# Side-chain changes in an antibody Fv modelled against an acetolactate synthase small subunit

Target, the acetolactate synthase 2 small subunit from Acanthopleuribacteraceae (possibly a single domain of it): MRFFLQLSLRNMEGGLERVLGVVRFRGFRVVEMSAYSNPNGEDLAVTLKVESQRDGENLKKQLDKLFDVRQVEMFTTTPVPTPVHSGYGMPVAAVG

Starting Fv: VH: QVHLVQSGAEVKKPGASVKVSCKASGYNSIYFSLHWVRQAPGQRLEWMGWIIPDAGITRYSQKFQDRVTITRDTSASTAYMELSSLRSEDTAVYYCALMPIVGPVFDFDIWGQGTMVTVSS VL: DIVMTQSPDSLAVSLGERATINCKSSQNLVKNSKGNNYLAWYQQKPGQPPKLLFYWASNRASGVPDRFSGSGSGTDFTLTISSLQAEDVAVYYCHQSRSIPYTFGGGTKVEIK

This is the structural model for those sequences.
């Protein structure tokens, strides 16, 4: 499954690294990333495209708990075409 | 700094389609999602859907999902909303609006001027 | 869908007096562990697009006068104009961005008595 994440971070030392650490520890592979400071310099906009066989809801909850994270939204994108028949349900799309 | 300019007013017959454009200046798509919101005369605002132009991801209100299509042309910094099978109830002002991905504002802080669409026989 | 109910539908207030607008959501507007209420207030004058006054219930948008205040949490929210001015004549909407479809209240028309 592929996911698109939109994050608003406080622009604090180590904040981006902590986000990427959580993503990696939860078993999500980063395919694409962009990051940009907002005009007042106090926040960092981060977008991530990630892949995993795992559900994204636990990742979203863990990222939301970080002090550095003001807001996180997560969306399911086009499903990977190799289905696994092991009792898993349909992918859950995040709503924004 | 960021401005949204919409296409002009339209008059349509029932059953036709309308396509409204929304051109952004000073806009970087990785910082905003673009939304379409309409307002019939004397009625509340009604959210129709959004697009994340960077990812091409769209979401629609279930009410409009069968009739609305939101697209973008990133080279022209323009989004489009197309509403098909028009009815008289679709007579409204149609707005595009930006929702920032990043603070300090976390709701619609930039709106287009609106496009009046009149559906009459 | 989250239903947004505003009261009153219209309000006539003398210049310099307090105007109070209420908004109730059918569901709690706190979305995450941060505790933010995904509730915004908009002002709309005839022939104009809406103007953002507050986001996250009480966070003031740029250029909004101090006489405006937003408060409340969960399902119950209030917009207050402490001393009504002539330029405050408008329709006011609450709006939730907790979940799609995003929904607006029915509006409150504020007029000078």
């Amino acid at each position: 499954m592929r996911f698109f994440l939109q994050l608003s971070l406080r622009n604090m030392e180590g904040g981006l690294e902590r986000v990427l650490g959580v993503v990696r520890f939860r078993g999500f592979r980063v395919v694409e990333m962009s990051a940009y400071s907002n005009p007042n310099g106090e926040d960092l906009a981060v977008t991530l495209k990630v892949e995993s066989q795992r559900d994204g809801e636990n990742l979203k909850k863990q990222l939301d708990k970080l002090f550095d994270v003001r807001q996180v939204e997560m969306f399911t994108t086009t499903p990977v075409p190799t289905p696994v028949h092991s009792g898993y349900g349909m992918p859950v799309a995040a709503v924004g | 700094q960021v401005h949204l300019v919409q296409s002009g007013a339209e008059v349509k017959k029932p059953g036709a389609s309308v396509k409204v454009s929304c051109k952004a200046s000073g806009y970087n798509s990785i910082y905003f999602s673009l939304h379409w919101v309409r307002q019939a005369p004397g009625q509340r605002l009604e959210w129709m859907g959004w697009i994340i132009p960077d990812a091409g991801i769209t979401r629609y209100s279930q009410k409009f999902q069968d009739r609305v299509t939101i697209t973008r042309d990133t080279s022209a910094s323009t989004a489009y909303m197309e509403l098909s099978s028009l009815r008289s109830e679709d007579t409204a002002v149609y707005y595009c609006a930006l929702m920032p991905i990043v603070g300090p504002v976390f709701d619609f802080d930039i709106w287009g001027q609106g496009t009046m669409v009149t559906v009459s026989s | 869908d989250i239903v947004m109910t505003q009261s009153p539908d219209s309000l006539a207030v003398s210049l310099g007096e307090r105007a109070t607008i209420n908004c109730k959501s059918s569901q709690n507007l706190v979305k995450n562990s941060k505790g933010n209420n995904y509730l915004a207030w908009y002002q709309q004058k005839p022939g104009q697009p809406p103007k953002l006054l507050f986001y996250w219930a009480s966070n003031r948008a740029s250029g909004v006068p101090d006489r405006f205040s937003g408060s409340g949490s969960g399902t119950d929210f209030t917009l207050t104009i402490s001393s009504l001015q002539a330029e405050d004549v408008a329709v006011y909407y609450c709006h939730q961005s907790r979940s799609i479809p995003y929904t607006f209240g029915g509006g409150t028309k504020v007029e000078i008595k």

The site is mainly a face of the target's β-sheet. In the starting model, the heavy chain covers F4, F75 and T77 with CDR-H2, Y36 and A45 with CDR-H1, and the region around Q6, S8 and D43 with CDR-H3. CDR-L1 meets Q71, E73 and the stretch from helical D64 to V69.

Heavy- and light-chain residues carry the prefixes H: and L:, unprefixed residues belong to the target, and numbering is sequential along each chain. All structures and outcomes here are computed by a structural model and, however plausible, have not been checked by experiment. Each design is made from and compared with the baseline, the best design up to that point.

## 1. H:I52->L / L:N32->D

H:I52 in CDR-H2 packs against F4 and F75, while L:N32 in CDR-L1 touches D64 and hydrogen-bonds to it. With both replaced, predicted binding is reduced, and the starting Fv remains the baseline.

The model cannot place this variant reliably. Aspartate would bring a negative charge up to D64, and leucine may fit the two aromatic rings less well than isoleucine, but the two effects cannot be separated.

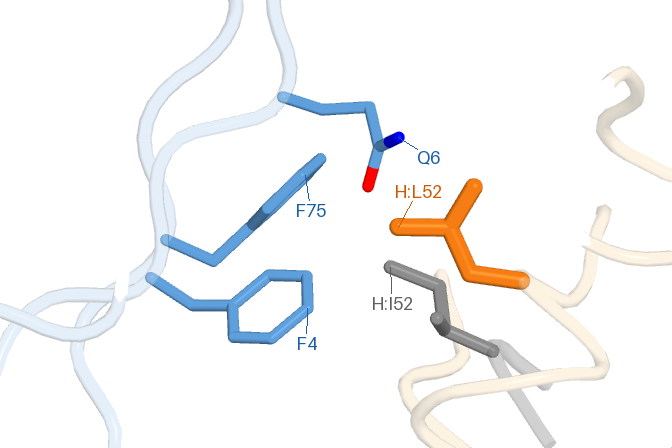
H:I52->L beside F4, Q6 and F75, with the old side chain in gray, the new one in orange and target residues in blue. The close-ups each come from a single predicted structure, whose polar contacts are dashed; the text goes by what most predictions agree on, which may be fewer bonds.

## 2. L:Y38->L

L:Y38 in CDR-L1 lies against Q71 and forms a hydrogen bond with it. The leucine variant is predicted to bind more weakly and is set aside.

Its placement is uncertain. Leucine has neither the flat ring nor the hydroxyl of tyrosine, so it probably makes a poorer partner for the glutamine amide.

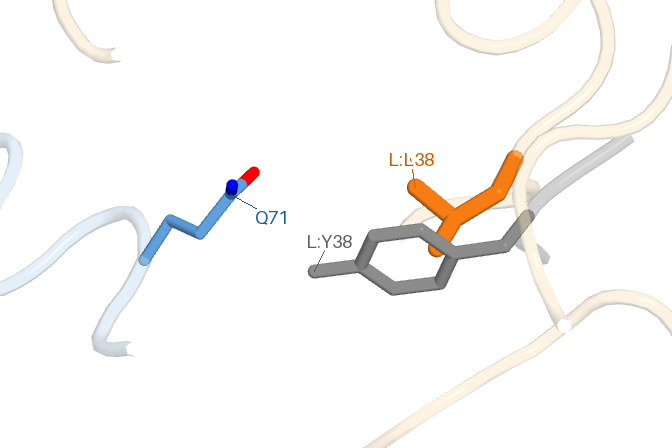
L:Y38->L shown with Q71.

## 3. H:R59->T

H:R59 reaches from CDR-H2 to hydrogen-bond with the backbone of T76. Predicted binding is reduced with threonine, so arginine stays.

No dependable pose emerges. Threonine can also donate a hydrogen bond, but it is likely too short to span the same distance.

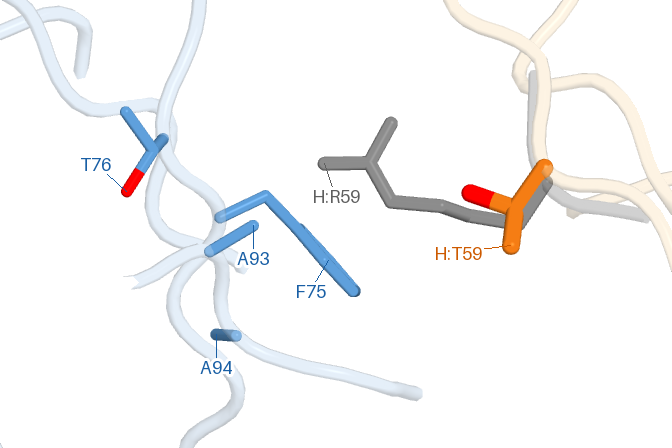
H:R59->T laid onto the baseline pose, with F75, T76, A93 and A94.

## 4. H:I30->T

H:I30 in CDR-H1 only grazes S34 and T47. Threonine leaves predicted binding essentially unchanged, and the baseline keeps isoleucine.

The new residue has no persistent contact with the target. In this pose, a side chain so lightly engaged seems to have little to lose by becoming smaller and more polar.

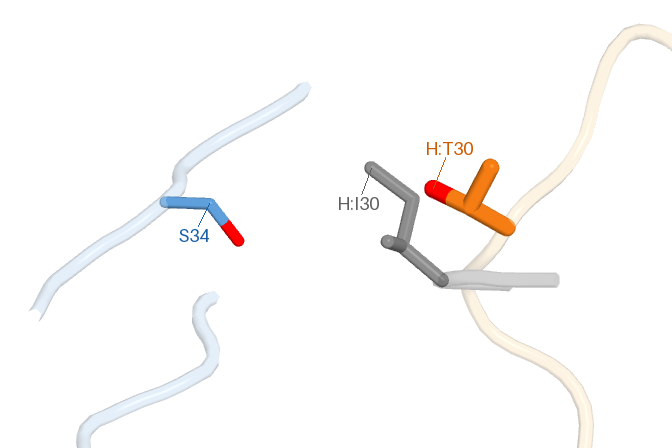
H:I30->T shown with S34.

## 5. H:I57->L

H:I57 in CDR-H2 rests on F4 and T77. Predicted binding is about the same with leucine, and the change is not carried forward.

Leucine still touches T77 but exchanges F4 for F75. This part of the aromatic patch apparently accepts either aliphatic shape, one ring substituting for the other.

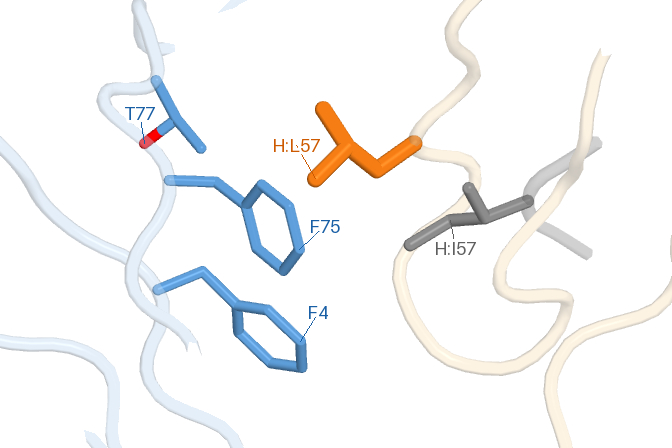
H:I57->L among F4, F75 and T77.

## 6. H:R59->S

Serine now replaces the arginine that bonds to the T76 backbone. The design is predicted to bind more weakly, and the baseline stands.

As with threonine, the model settles on no clear arrangement. Both results suggest that a short hydroxyl side chain cannot stand in for arginine in the starting pose, although they do not distinguish length from charge.

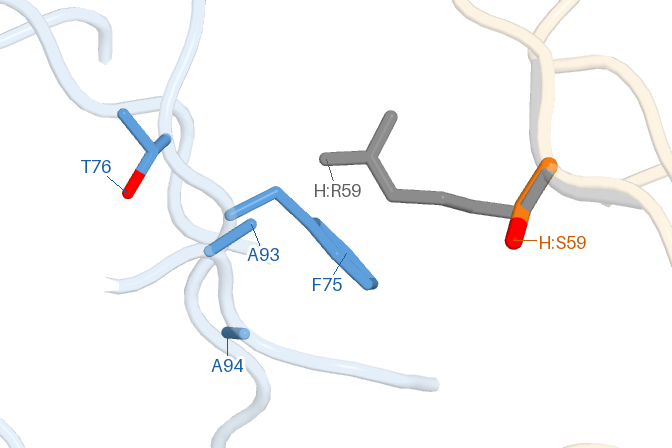
H:R59->S overlaid on the baseline pose, near F75, T76, A93 and A94.

## 7. H:G56->D

H:G56 in CDR-H2 makes no lasting contact with the target. With aspartate, predicted binding is effectively unchanged, and glycine is retained.

The Fv shifts on the target, yet the aspartate finds no steady partner either. The added charge is probably tolerated because it stays outside the interface.

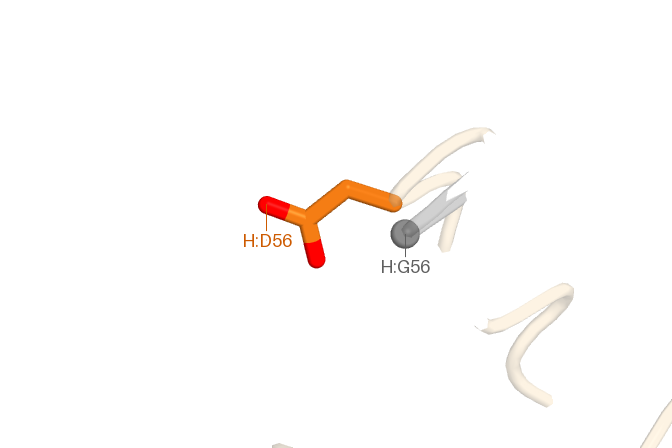
H:G56->D, with no target residue close enough to be drawn.

## 8. L:K31->T

L:K31 in CDR-L1 forms a salt bridge with E73. Threonine reduces predicted binding and is not adopted.

The complex is no longer modelled with confidence. A short, neutral side chain cannot pair with the glutamate as lysine does, which is the likely cost.

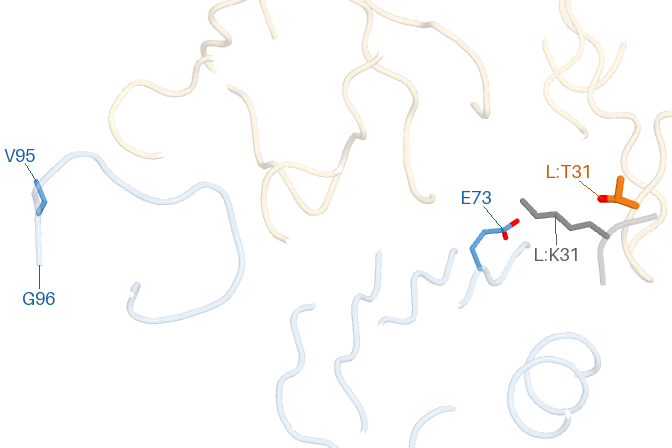
L:K31->T shown with E73, V95 and G96.

## 9. L:K34->H / L:I100->M

L:K34 in CDR-L1 hydrogen-bonds to the backbone of D64, L66 and V69, though it also lies near the positively charged R10. L:I100 in CDR-L3 has no stable target contact. Together, the changes reduce predicted binding, and neither is kept.

The pose is poorly defined. Lysine's ammonium group suits a cluster of backbone carbonyls, which the shorter, mostly neutral histidine would struggle to satisfy. That is a plausible cause, but an effect of the methionine cannot be excluded.

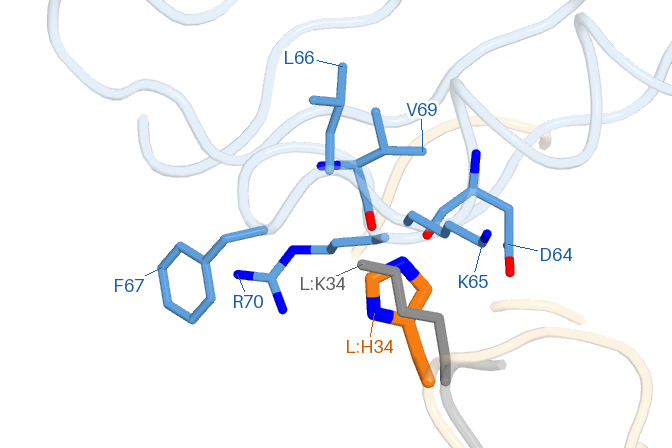
L:K34->H laid onto the baseline pose, beside D64, K65, L66, F67, V69 and R70.

## 10. H:V102->S / H:G103->Y

In CDR-H3, H:V102 packs on S8, D43 and A45, and the backbone of H:G103 hydrogen-bonds to N38. Predicted binding is improved, and this design becomes the baseline.

The pose shifts. H:Y103 preserves the backbone bond to N38 and adds packing against D43 and R70, while H:S102 keeps only the contact with A45. The tyrosine ring may supply surface that glycine lacks, but this comparison does not isolate either change.

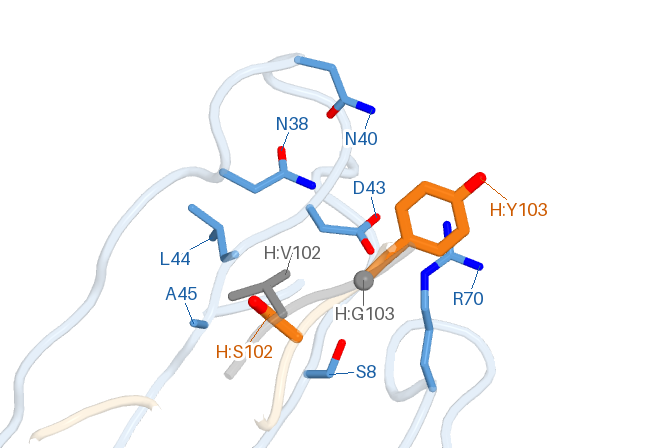
H:V102->S / H:G103->Y with S8, N38, D43, A45 and R70 among the surrounding target residues.

## 11. H:Y103->R

H:Y103 lies against D43 and R70, its backbone bonded to N38. The arginine variant is predicted to bind much more tightly and takes over as the baseline.

The Fv moves again, and the backbone of H:R103 now hydrogen-bonds to S8 and Q71. H:Y31 gains a bond to the A35 backbone, and H:D54 forms a salt bridge with K49 while also approaching the like-charged E32. H:S102 leaves A45, and H:F106 leaves S8 and Q71.

The gain probably comes from this broader reseating on the sheet. Because the new bonds at H:103 use its backbone, the contacts do not explain why arginine in particular is favored.

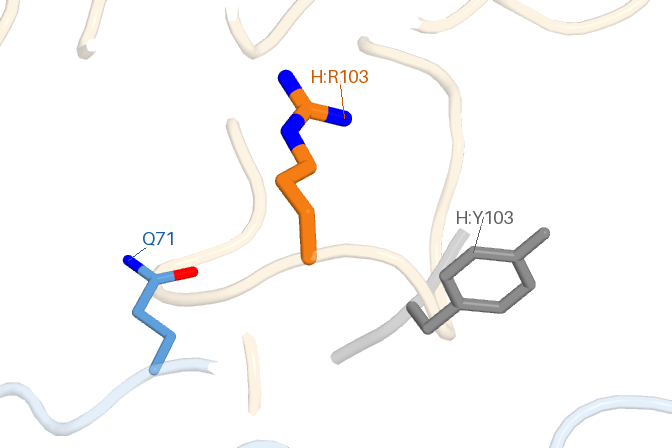
H:Y103->R near Q71, with the previous binder laid onto the new pose.

## 12. H:S102->V

In the current pose, H:S102 hydrogen-bonds to Q6 and touches Q71. Restoring the original valine improves predicted binding, and the change enters the baseline.

H:V102 packs along Q6, L7 and S8 as well as Q71. In CDR-H1, H:I30 gains a backbone hydrogen bond to Q6, and H:Y31 packs on the same residue. Covering the strand with a small branched hydrophobe seems to be worth more than serine's hydrogen bond, particularly as Q6 finds another partner.

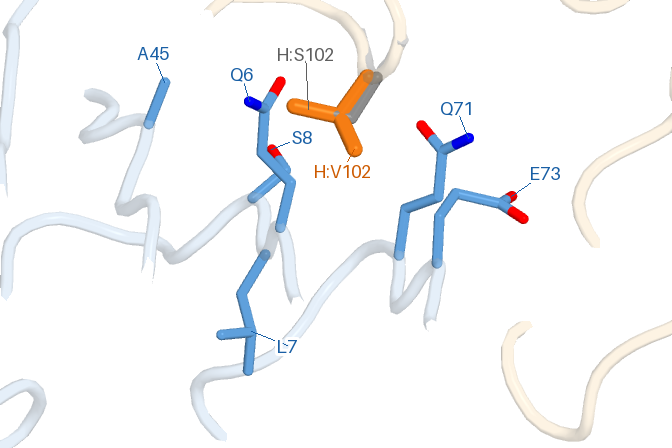
H:S102->V with Q6, L7, S8, A45, Q71 and E73.

## 13. H:Y31->L / H:V102->T

H:Y31 packs on Q6, Y36 and A45 and hydrogen-bonds to S34 and the A35 backbone. H:V102 covers Q6, L7, S8 and Q71. This design is predicted to bind more weakly, so both baseline residues remain.

H:L31 touches only Y36 and makes none of the tyrosine's hydrogen bonds. H:T102 resembles valine in shape but loses S8. The larger loss of contacts is at H:31, though either change could contribute.

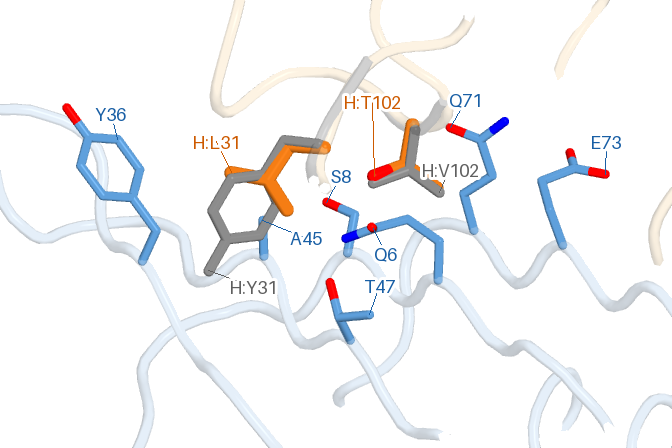
H:Y31->L / H:V102->T with the previous binder laid onto the new pose, among Q6, S8, Y36, A45, T47, Q71 and E73.

## 14. H:I52->E

H:I52 still sits against F4 and F75. With glutamate, predicted binding is sharply reduced, and the change is discarded.

The model finds no convincing way to dock the variant. A carboxylate pressed against two phenyl rings would give up water without gaining a polar partner, besides forfeiting isoleucine's hydrophobic packing.

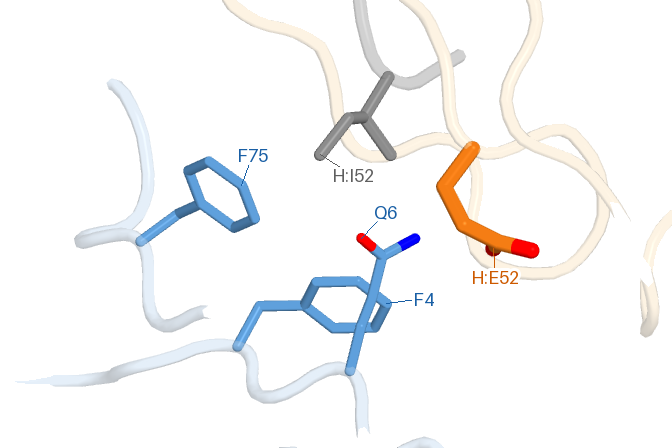
H:I52->E beside F4, Q6 and F75.

## 15. H:V102->I

Isoleucine adds a single carbon to H:V102, which packs on Q6, L7, S8 and Q71. Predicted binding is reduced, and valine is kept.

H:I102 retains those contacts and also reaches A45 and E73, but H:Y31 loses its bond to the A35 backbone. The extra bulk may disturb the seating of CDR-H1, so touching more residues need not mean a better fit.

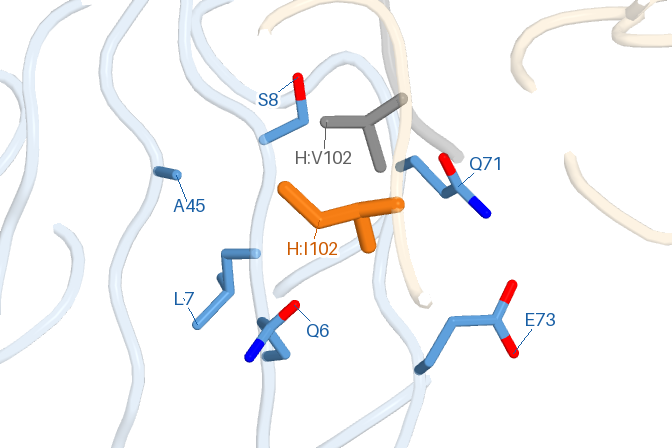
H:V102->I with Q6, L7, S8, A45, Q71 and E73.

## The final design and what the target favors

The best design overall is design 12: VH: QVHLVQSGAEVKKPGASVKVSCKASGYNSIYFSLHWVRQAPGQRLEWMGWIIPDAGITRYSQKFQDRVTITRDTSASTAYMELSSLRSEDTAVYYCALMPIVRPVFDFDIWGQGTMVTVSS VL: DIVMTQSPDSLAVSLGERATINCKSSQNLVKNSKGNNYLAWYQQKPGQPPKLLFYWASNRASGVPDRFSGSGSGTDFTLTISSLQAEDVAVYYCHQSRSIPYTFGGGTKVEIK

It differs from the starting Fv only by H:G103->R, since H:102 has returned to valine. It is predicted to bind much more tightly than the start, with a confidently modelled interface.

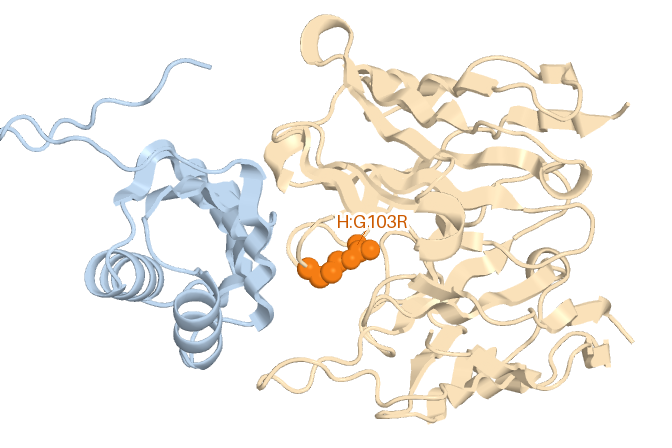
The whole final complex, with the target in pale blue, the binder in pale orange and the side chain that differs from the start as orange spheres.

The predictions favor a CDR-H3 that lies close along the sheet. Arginine is the best residue tried at H:103, where the backbone bonds to S8 and Q71, and valine is preferred at H:102 to both the smaller serine and the larger isoleucine. Around them, H:I101 packs on F4, Q6 and E73, H:P104 on D43 and R70, and H:V105 and H:F106 on the region around Y36.

The F4/F75 patch calls for hydrophobic cover, supplied by H:W50, H:I52, H:A55 and H:I57. Tyrosine at H:31 combines ring packing with hydrogen bonds to S34 and A35, and an acidic H:54 pairs with K49. In the light chain, L:S33 bonds to D64, L:K34 to the backbone of D64, L66 and V69, and L:N36 to the R70 backbone, while L:W56 packs on R70 and Q71.

Above all, the predictions argue against an acidic residue at H:52. They also disfavor extra bulk at H:102 and the paired changes that remove H:Y31 or L:K34. Shorter replacements for H:R59, L:K31 and L:Y38 reduce predicted binding in the starting pose, whereas the changes tried at H:30, H:56 and H:57 are tolerated there. These lessons may not transfer to the final pose, where the first three are no longer among the main contacts and H:I30 is more closely engaged.